Designing an antibody Fv against CutA

How does an antibody grip a surface that water already suits? This site on CutA, a bacterial divalent-cation tolerance protein, mixed charged and polar side chains with exposed backbone and a few aromatic rings. Burying a polar group costs it its water, and the binder has to repay that cost. All the structures and binding outcomes here came from computation, and none was measured.

The target sequence was: MSKNNQYGIVMTTTDSQDEAARLAQGLVEQKLAACVQILNITSYYAWEGKIENSPEYLMLIKTNQGCYDDVEQFLTQHHSYDVPEIVQAPIQRGLPAYLQWIDENTR

The starting design was: VH: QVQLQQSGAELSKPGASVKMSCKASGYKDRLPMIHWIKQRPGQGLEWIGYIIIEIGATEYNQNFKDKATLTADKSSSTAYMELSSLTSEDSAVYYCARRLYALAYWGQGTTLTVSS VL: DIQLTQSPSSLAVSAGDNVTMSCKSSQSLQYKFSGENLLAWYQQKPGQSPKLLIYWGSTRYSGVPDRFTGSGSGTDFTLTISRVQVEDLAIYYCHQYSKGHTFGGGTKLEIK

Predicted complex (target, then binder):
């Protein structure tokens, strides 16, 4: 089987800027992500019979799909939420040099 | 702000069942887990399992799969543990706990005494 | 599957002493790609619930005095209490949360 050349964006959220930064730094240091982008968001959701909202930080984790399981494990073990949002969207197409850079900076 | 309030002490007979509760409040995530831990005098701490209140999903320590049943009522944010076929080995303090990286929040414990 | 062995099972010291206790794991608790270890320490005073002292092997939980220090890596971990005080009378437990959950058998600390 050839090296996985498929790519994805793993997404997770947290309500703490310090946690987002800590998780992002860990993911890049461990070569589980080439880049992590952090965005301020407002999340809307049902909670105890009402629609509530709260500010959060959305993390866009750029990686190869072969790293997904390790990214998921890293996040579940280091995240303050018991069941954090962890989902991946595949990168169907990308600039070849950028995708090569992802390969060079991930395991 | 996280608070865990456990039900009161139980006195039971061998062979019976008992159900105890843990009411959780003050949590921030949408899918909170409640962990359950057993402590017999002189035996230390044993992890029983957890339940995710909102969806009822559970995981059990192998040693407790035939002893403990975890359920929840999401409308009251309450986790329950039922212990079946009680023996003297089940006499212990039972804690519920919440994770913040490790088990940072503990209930006050429910003491179960099984006497013949 | 992971076993934790704590030693000694008990010790008695005078107030002001420094104490060290050990927790050894049957498997590495270090996360694959980081230096963080998935090990915690708890203090349980008589008649009370356990209280978290240390997580990730060496990170002090909020409000824990700095005389409590967690150290070690992989399979060998140490809790050190400097200048032990009378209120430190307790049983101390280590806990792994890398694969499932396991507690050590505890170290009972008595103060003379």
């Amino acid at each position: 089987m050839s090296k996985n050349n498929q790519y994805g964006i793993v997404m997770t959220t947290t309500d703490s800027q310090d946690e987002a930064a800590r998780l992002a730094q860990g993911l890049v240091e461990q070569k589980l992500a080439a880049c992590v982008q952090i965005l301020n968001i407002t999340s809307y959701y049902a909670w105890e019979g009402k629609i509530e909202n709260s500010p959060e930080y959305l993390m866009l984790i750029k990686t190869n799909q072969g790293c997904y399981d390790d990214v998921e494990q890293f996040l579940t073990q280091h995240h303050s939420y018991d069941v954090p949002e962890i989902v991946q969207a595949p990168i169907q197409r990308g600039l070849p040099a950028y995708l090569q850079w992802i390969d060079e900076n991930t395991r | 702000q996280v608070q865990l309030q456990q039900s009161g002490a139980e006195l039971s007979k061998p062979g019976a069942s008992v159900k105890m509760s843990c009411k959780a409040s003050g949590y921030k995530d949408r899918l909170p887990m409640i962990h359950w831990i057993k402590q017999r005098p002189g035996q230390g701490l044993e992890w029983i399992g957890y339940i995710i209140i909102e969806i009822g999903a559970t995981e059990y320590n192998q040693n407790f799969k035939d002893k403990a049943t975890l359920t929840a009522d999401k409308s009251s944010s309450t986790a329950y543990m039922e212990l079946s076929s009680l023996t003297s080995e089940d006499s212990a303090v039972y804690y519920c706990a919440r994770r913040l990286y490790a088990l940072a929040y503990w209930g006050q414990g429910t003491t179960l005494t099984v006497s013949s | 599957d992971i076993q934790l062995t704590q030693s000694p099972s008990s010790l008695a010291v005078s107030a002001g002493d420094n104490v060290t206790m050990s927790c050894k794991s049957s498997q590495s608790l270090q996360y694959k790609f980081s230096g963080e270890n998935l090990l915690a320490w708890y203090q349980q005073k008589p008649g009370q619930s356990p209280k978290l002292l240390i997580y990730w092997g060496s990170t002090r939980y909020s409000g824990v005095p700095d005389r409590f220090t967690g150290s070690g890596s992989g399979t060998d971990f140490t809790l050190t209490i400097s200048r032990v005080q009378v209120e430190d009378l307790a049983i101390y437990y280590c806990h792994q949360y890398s694969k499932g959950h396991t507690f050590g058998g505890g170290t009972k600390l008595e103060i003379k």

Binder residues carry the label VH or VL, and the rest belong to CutA. Numbering runs sequentially along each chain, without an antibody scheme. Each mutant was made from the running best and compared with it.

1. We began with VH R99N and VL Y31K. VH Arg99 had hydrogen-bonded to the backbone of His79, Ser80 and Tyr81 and formed a salt bridge with Asp82. VL Tyr31 had lain against Gln73, Phe74, Gln77 and His78, on a target helix. The predicted effect was much weaker binding, so the starting design stayed. The mutant could not be placed reliably on CutA, perhaps because two extensive sets of contacts were disturbed at once.

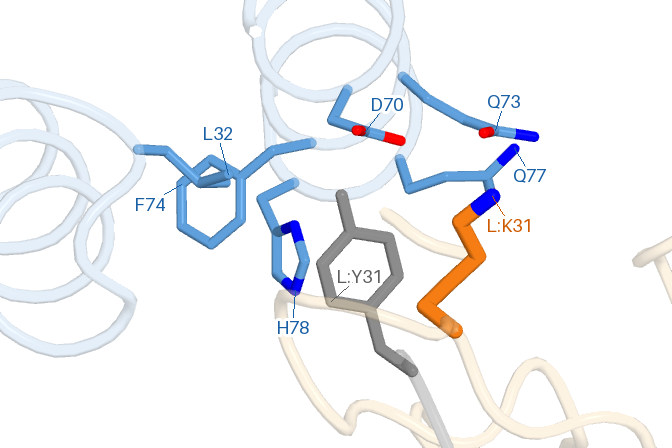
VL Y31K is shown near target Gln73, Phe74, Gln77 and His78, with the old side chain gray, the new one orange and target residues blue. Throughout, dashed lines are the polar contacts of just the one model drawn; the description keeps to bonds found in a majority of the models.

2. Next came VH M33K and VL Y31F. VH Met33 had touched Asp82 and bonded to it through its own backbone, while VL Tyr31 had supplemented its packing with a hydrogen bond to the Phe74 backbone. The pair was predicted to be beneficial for binding and became the running best. Lysine kept methionine's contacts, and phenylalanine kept the packing without the hydrogen bond. A positive charge near Asp82 may have helped, though lysine formed no salt bridge, as may having no hydroxyl to bury.

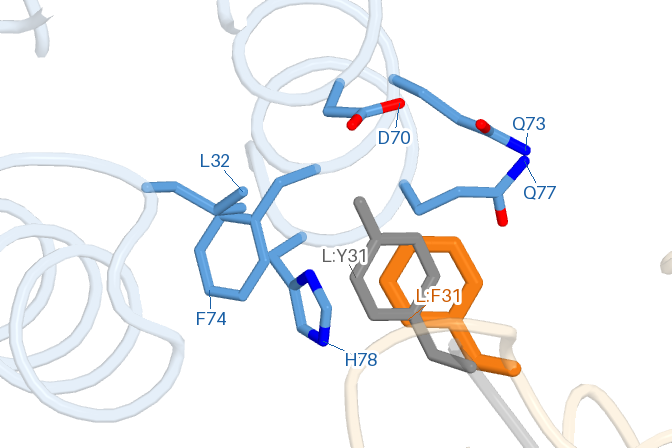
VL Y31F is shown beside target Gln73, Phe74, Gln77 and His78.

3. VH Y27I and VL F31Q replaced two rings, the first resting on Trp47 and the second on the helix around Phe74. In the model, they appeared to leave the Fv worse at binding, and were dropped. Isoleucine made no lasting contact, and glutamine held only Gln77, through packing and a hydrogen bond. One polar bond probably could not replace the broad surfaces of the rings.

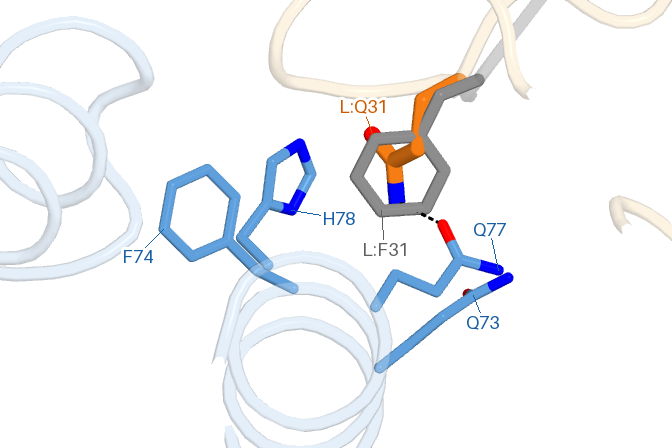
VL F31Q is shown beside target Gln73, Phe74, Gln77 and His78.

4. This mutant carried VL Q30L and VL F33V. VL Gln30 had no consistent contact, whereas VL Phe33 had spread across the target's Gln30, Leu32, Asp70, Gln73, Phe74 and Arg107. When the edits were introduced, predicted binding improved, and both were carried forward. Valine touched Asp70, Gln73 and Phe74, and its backbone hydrogen bond moved from target Gln30 to Arg107. VH Arg99 gained bonds to the backbone of Thr76 and Gln77, although VL Lys32 lost its salt bridge with Asp70. The smaller side chain may have let the Fv settle better against the helix.

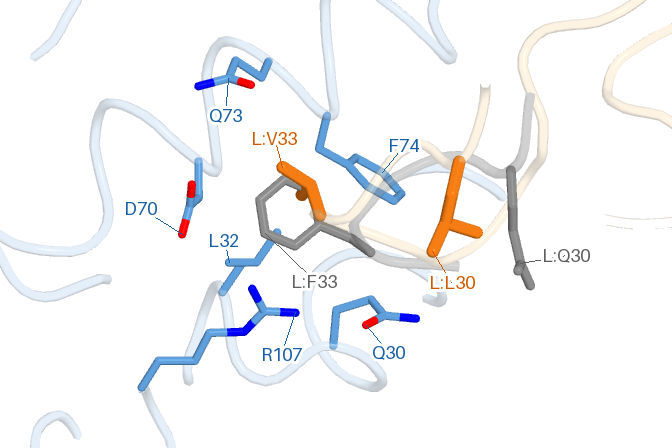
VL F33V and VL Q30L are shown with target Gln30, Asp70, Gln73, Phe74 and Arg107.

5. Then came VH Y101R and VL F31L. VH Tyr101 had hydrogen-bonded to Glu19 and Arg22 and leaned on His78 and Ser80, while VL Phe31 had covered Gln73, Phe74 and Gln77. The expected effect was a large loss of binding, and neither edit was kept. Arginine paired with Glu19 but sat near the like charge of Arg22, leucine missed Phe74, and VH Arg99 lost backbone bonds. Repulsion and poorer packing could both have contributed.

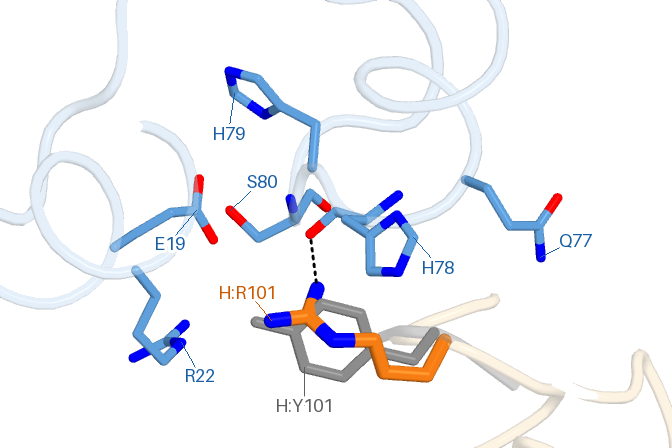
VH Y101R is shown with target Glu19, Arg22, His78 and Ser80.

6. VL V33T and VL L38Q made two aliphatic positions polar. The valine had sat against Asp70, Gln73 and Phe74, and the leucine against Gln77. Relative to the running best, the pair was predicted to be detrimental, and it was set aside. Threonine hydrogen-bonded to Gln73 but lost Phe74, and glutamine hydrogen-bonded to Gln77. The new bonds presumably offered little that water had not already supplied.

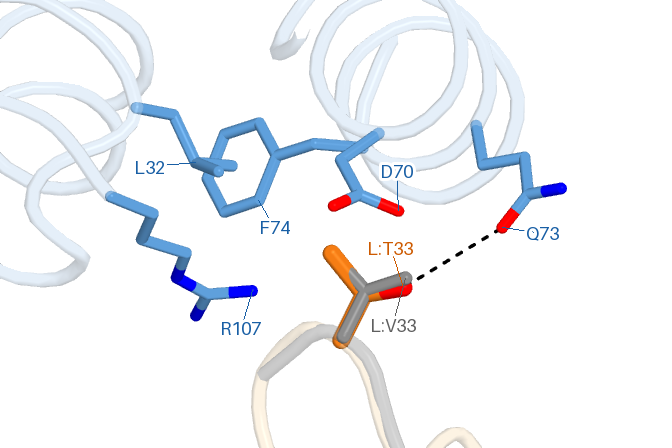
VL V33T is shown with target Asp70, Gln73, Phe74 and Arg107.

7. VH I52L and VH E54T altered residues that had only grazed Val83 and Trp47, respectively. In the model, the Fv appeared no better or worse at binding, and the running best stood. Leucine still just brushed Val83, while threonine rested more fully on Trp47. These peripheral positions seemed to tolerate modest changes.

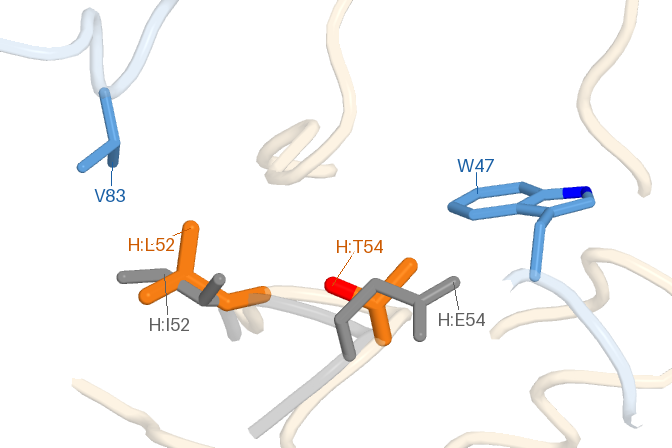
VH E54T and VH I52L are shown with target Trp47 and Val83.

8. VH L31Y and VL L38K replaced leucines that had touched Val83 and Gln77, respectively. With these edits in place, predicted binding was greatly weakened, so both leucines stayed. Each new side chain kept its partner, but VH Tyr27 left Trp47 and VL Ser34 left target Gln30. The local contacts did not explain so large a loss, although extra bulk or a partly buried charge might have shifted the fit.

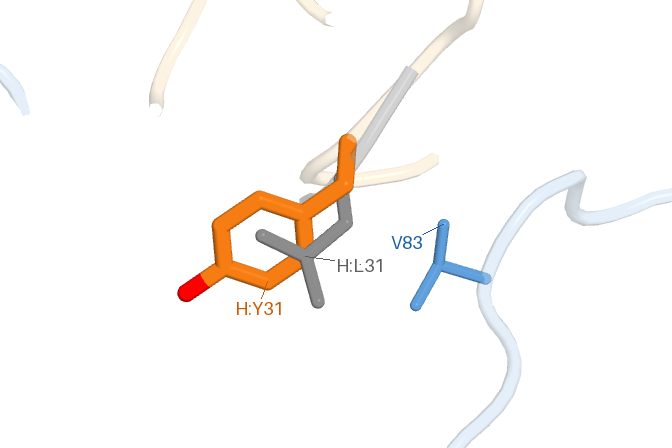
VH L31Y is shown beside target Val83.

9. The next mutant combined VH Y27M and VH Y101Q. The first tyrosine had rested on Trp47, and the second had bridged Glu19 and Arg22 while touching His78 and Ser80. The computed effect was far weaker binding, and the mutant was discarded. Methionine scarcely reached Trp47, glutamine found no stable partner, and VH Arg99 exchanged its bonds to Thr76 and Gln77 for one to Ser80. Flexible chains apparently substituted poorly for one or both rings.

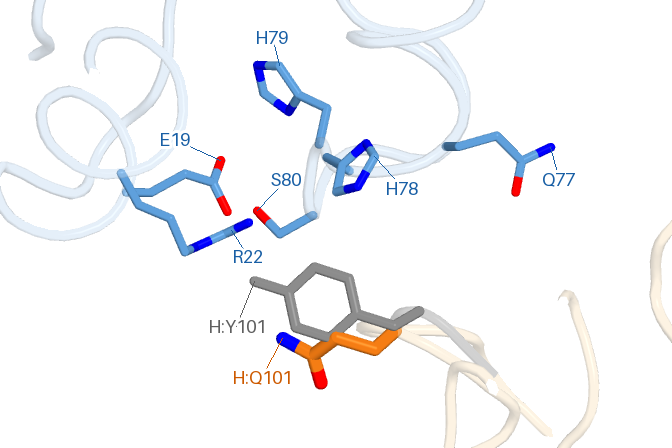
VH Y101Q is shown with target Glu19, Arg22, His78 and Ser80.

10. VH R99L and VL E36I exchanged charges for hydrocarbon. VH Arg99 had bonded to the backbone of Thr76, Gln77, His79 and Tyr81 and paired with Asp82, and VL Glu36 had hydrogen-bonded to His78. The edits were predicted to be detrimental to binding and were not retained. Leucine only skimmed Asp82, and isoleucine simply lay against His78. Neither side chain can hydrogen-bond, which probably left polar target groups unsatisfied.

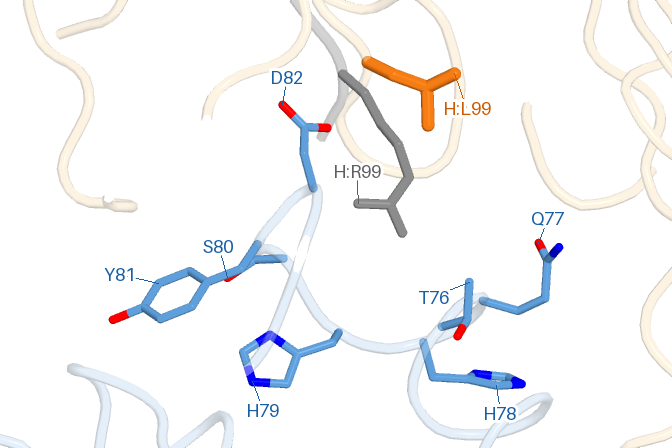
VH R99L is shown with the target stretch from Thr76 to Asp82.

11. VL V33Q and VL E36T changed the valine on Asp70, Gln73 and Phe74 and the glutamate bonded to His78. In the model, they appeared to leave a poorer binder, and the running best held. Glutamine hydrogen-bonded to Asp70 and Gln73 but lost Phe74, threonine touched His78 without bonding, and VH Arg98 lost its salt bridge with Asp82. As in mutant 6, giving up Phe74 for polar bonds looked a poor trade, though the second edit could also have been responsible.

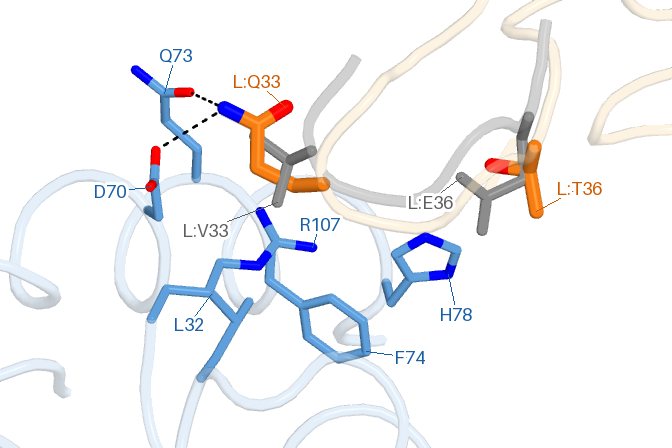
VL V33Q and VL E36T are shown with target Asp70, Gln73, Phe74 and His78.

12. VH I53L and VH A57K lay in the second VH binding loop, where neither old residue had made sustained contact with CutA. When they were introduced, predicted binding improved, and this mutant became the running best. The new residues did not engage the target either, so the contacts did not explain the gain. An effect on loop shape or overall charge was possible.

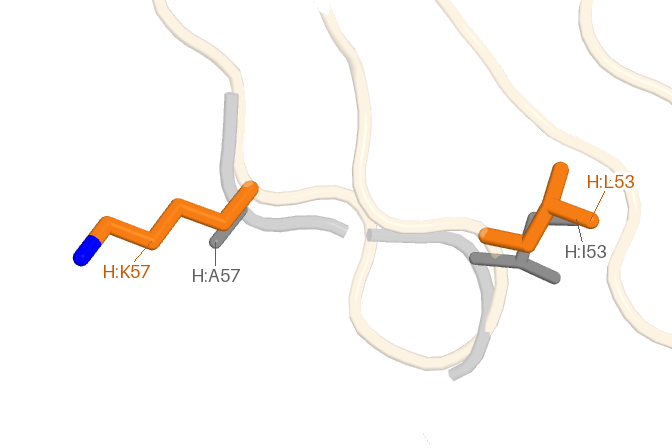
VH I53L and VH A57K are shown, with no target residue close enough to draw.

13. VH K33M and VL F31Y restored two starting residues. The lysine had contacted Asp82, and the phenylalanine Gln73, Phe74, Gln77 and His78. The predicted effect was much weaker binding, and the reversal was rejected. Methionine kept the Asp82 contacts, but tyrosine bonded to the Gln73 backbone and lost Phe74 and His78. A salt bridge from VH Lys28 to Asp15 also disappeared. The hydroxyl may have drawn the ring out of place, but as in mutant 2, the two edits could not be separated.

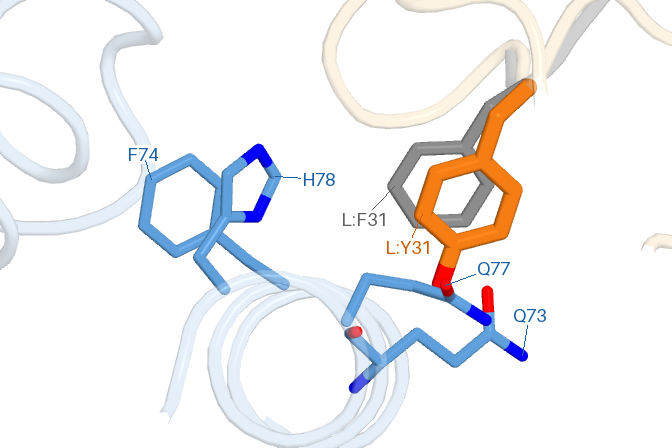
VL F31Y is shown beside target Gln73, Phe74, Gln77 and His78.

14. VH R99I and VL E36L revisited the arginine that had held the target backbone and Asp82, and the glutamate bonded to His78. Relative to the running best, they were predicted to be very detrimental, and were dropped. Isoleucine made only glancing contact with Ser80 and Asp82, and leucine touched His78 with no hydrogen bond. As in mutant 10, hydrocarbon seemed unable to replace this polar network.

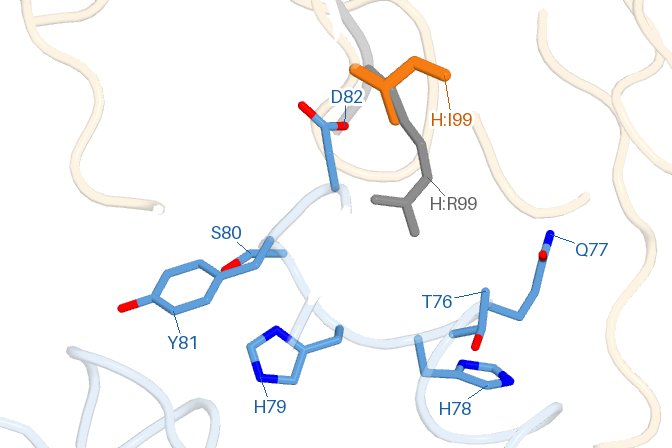
VH R99I is shown with the target stretch from Thr76 to Asp82.

15. VH L31R and VL E36D changed the leucine on Val83 and shortened the acid bonded to His78. In the model, the Fv appeared worse at binding, and neither edit was kept. Both contacts survived, but VH Glu54 came off Trp47 and VL Ser34 off target Gln30, while VH Ile52 and VH Tyr101 gained packing. The contacts gave no clear cause, though arginine, like tyrosine earlier, may have been too large or polar beside Val83.

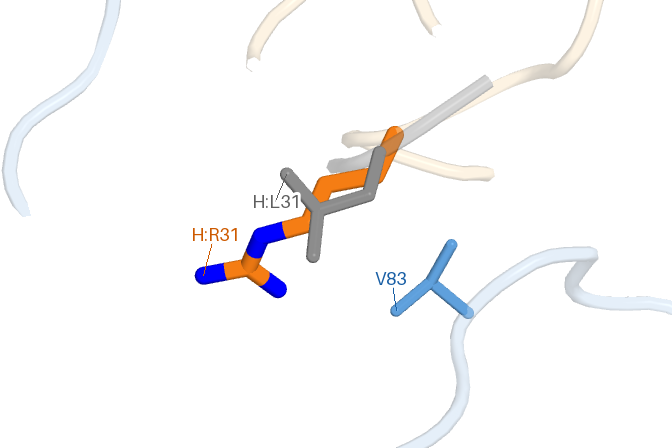
VH L31R is shown beside target Val83.

The overall best was mutant 12, carrying VH M33K, I53L and A57K with VL Q30L, Y31F and F33V. It was predicted to bind far better than the start, with moderate confidence in the modelled interface.

Its sequence was: VH: QVQLQQSGAELSKPGASVKMSCKASGYKDRLPKIHWIKQRPGQGLEWIGYIILEIGKTEYNQNFKDKATLTADKSSSTAYMELSSLTSEDSAVYYCARRLYALAYWGQGTTLTVSS VL: DIQLTQSPSSLAVSAGDNVTMSCKSSQSLLFKVSGENLLAWYQQKPGQSPKLLIYWGSTRYSGVPDRFTGSGSGTDFTLTISRVQVEDLAIYYCHQYSKGHTFGGGTKLEIK

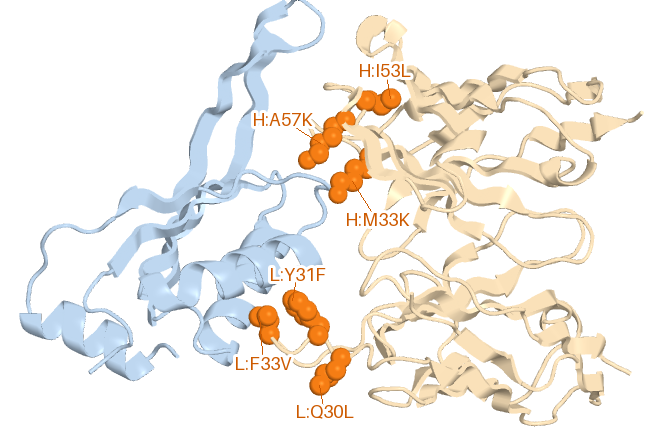
The whole final complex is shown with the target pale blue, the binder pale orange and the side chains that differ from the start as orange spheres.

So what did CutA want? Because the edits came in pairs, each preference remained an inference. At the polar centre, the predictions favored arginine at VH 99 to engage the target backbone and Asp82, supported by VH Arg98 and VH Lys33. They also favored tyrosine at VH 101 near Arg22 and glutamate at VL 36 for His78. Along the helix, they favored nonpolar side chains of fitting size: phenylalanine at VL 31, valine at VL 33 and leucine at VL 38. Elsewhere, VH Tyr27 on Trp47 and VH Leu31 on Val83 seemed worth keeping, while the salt bridge from VH Arg30 to Glu56 persisted untested. The predictions argued against replacing the central polar network with hydrocarbon, removing the rings at VH 27, VH 101 or VL 31, or trading packing on Phe74 for extra hydrogen bonds.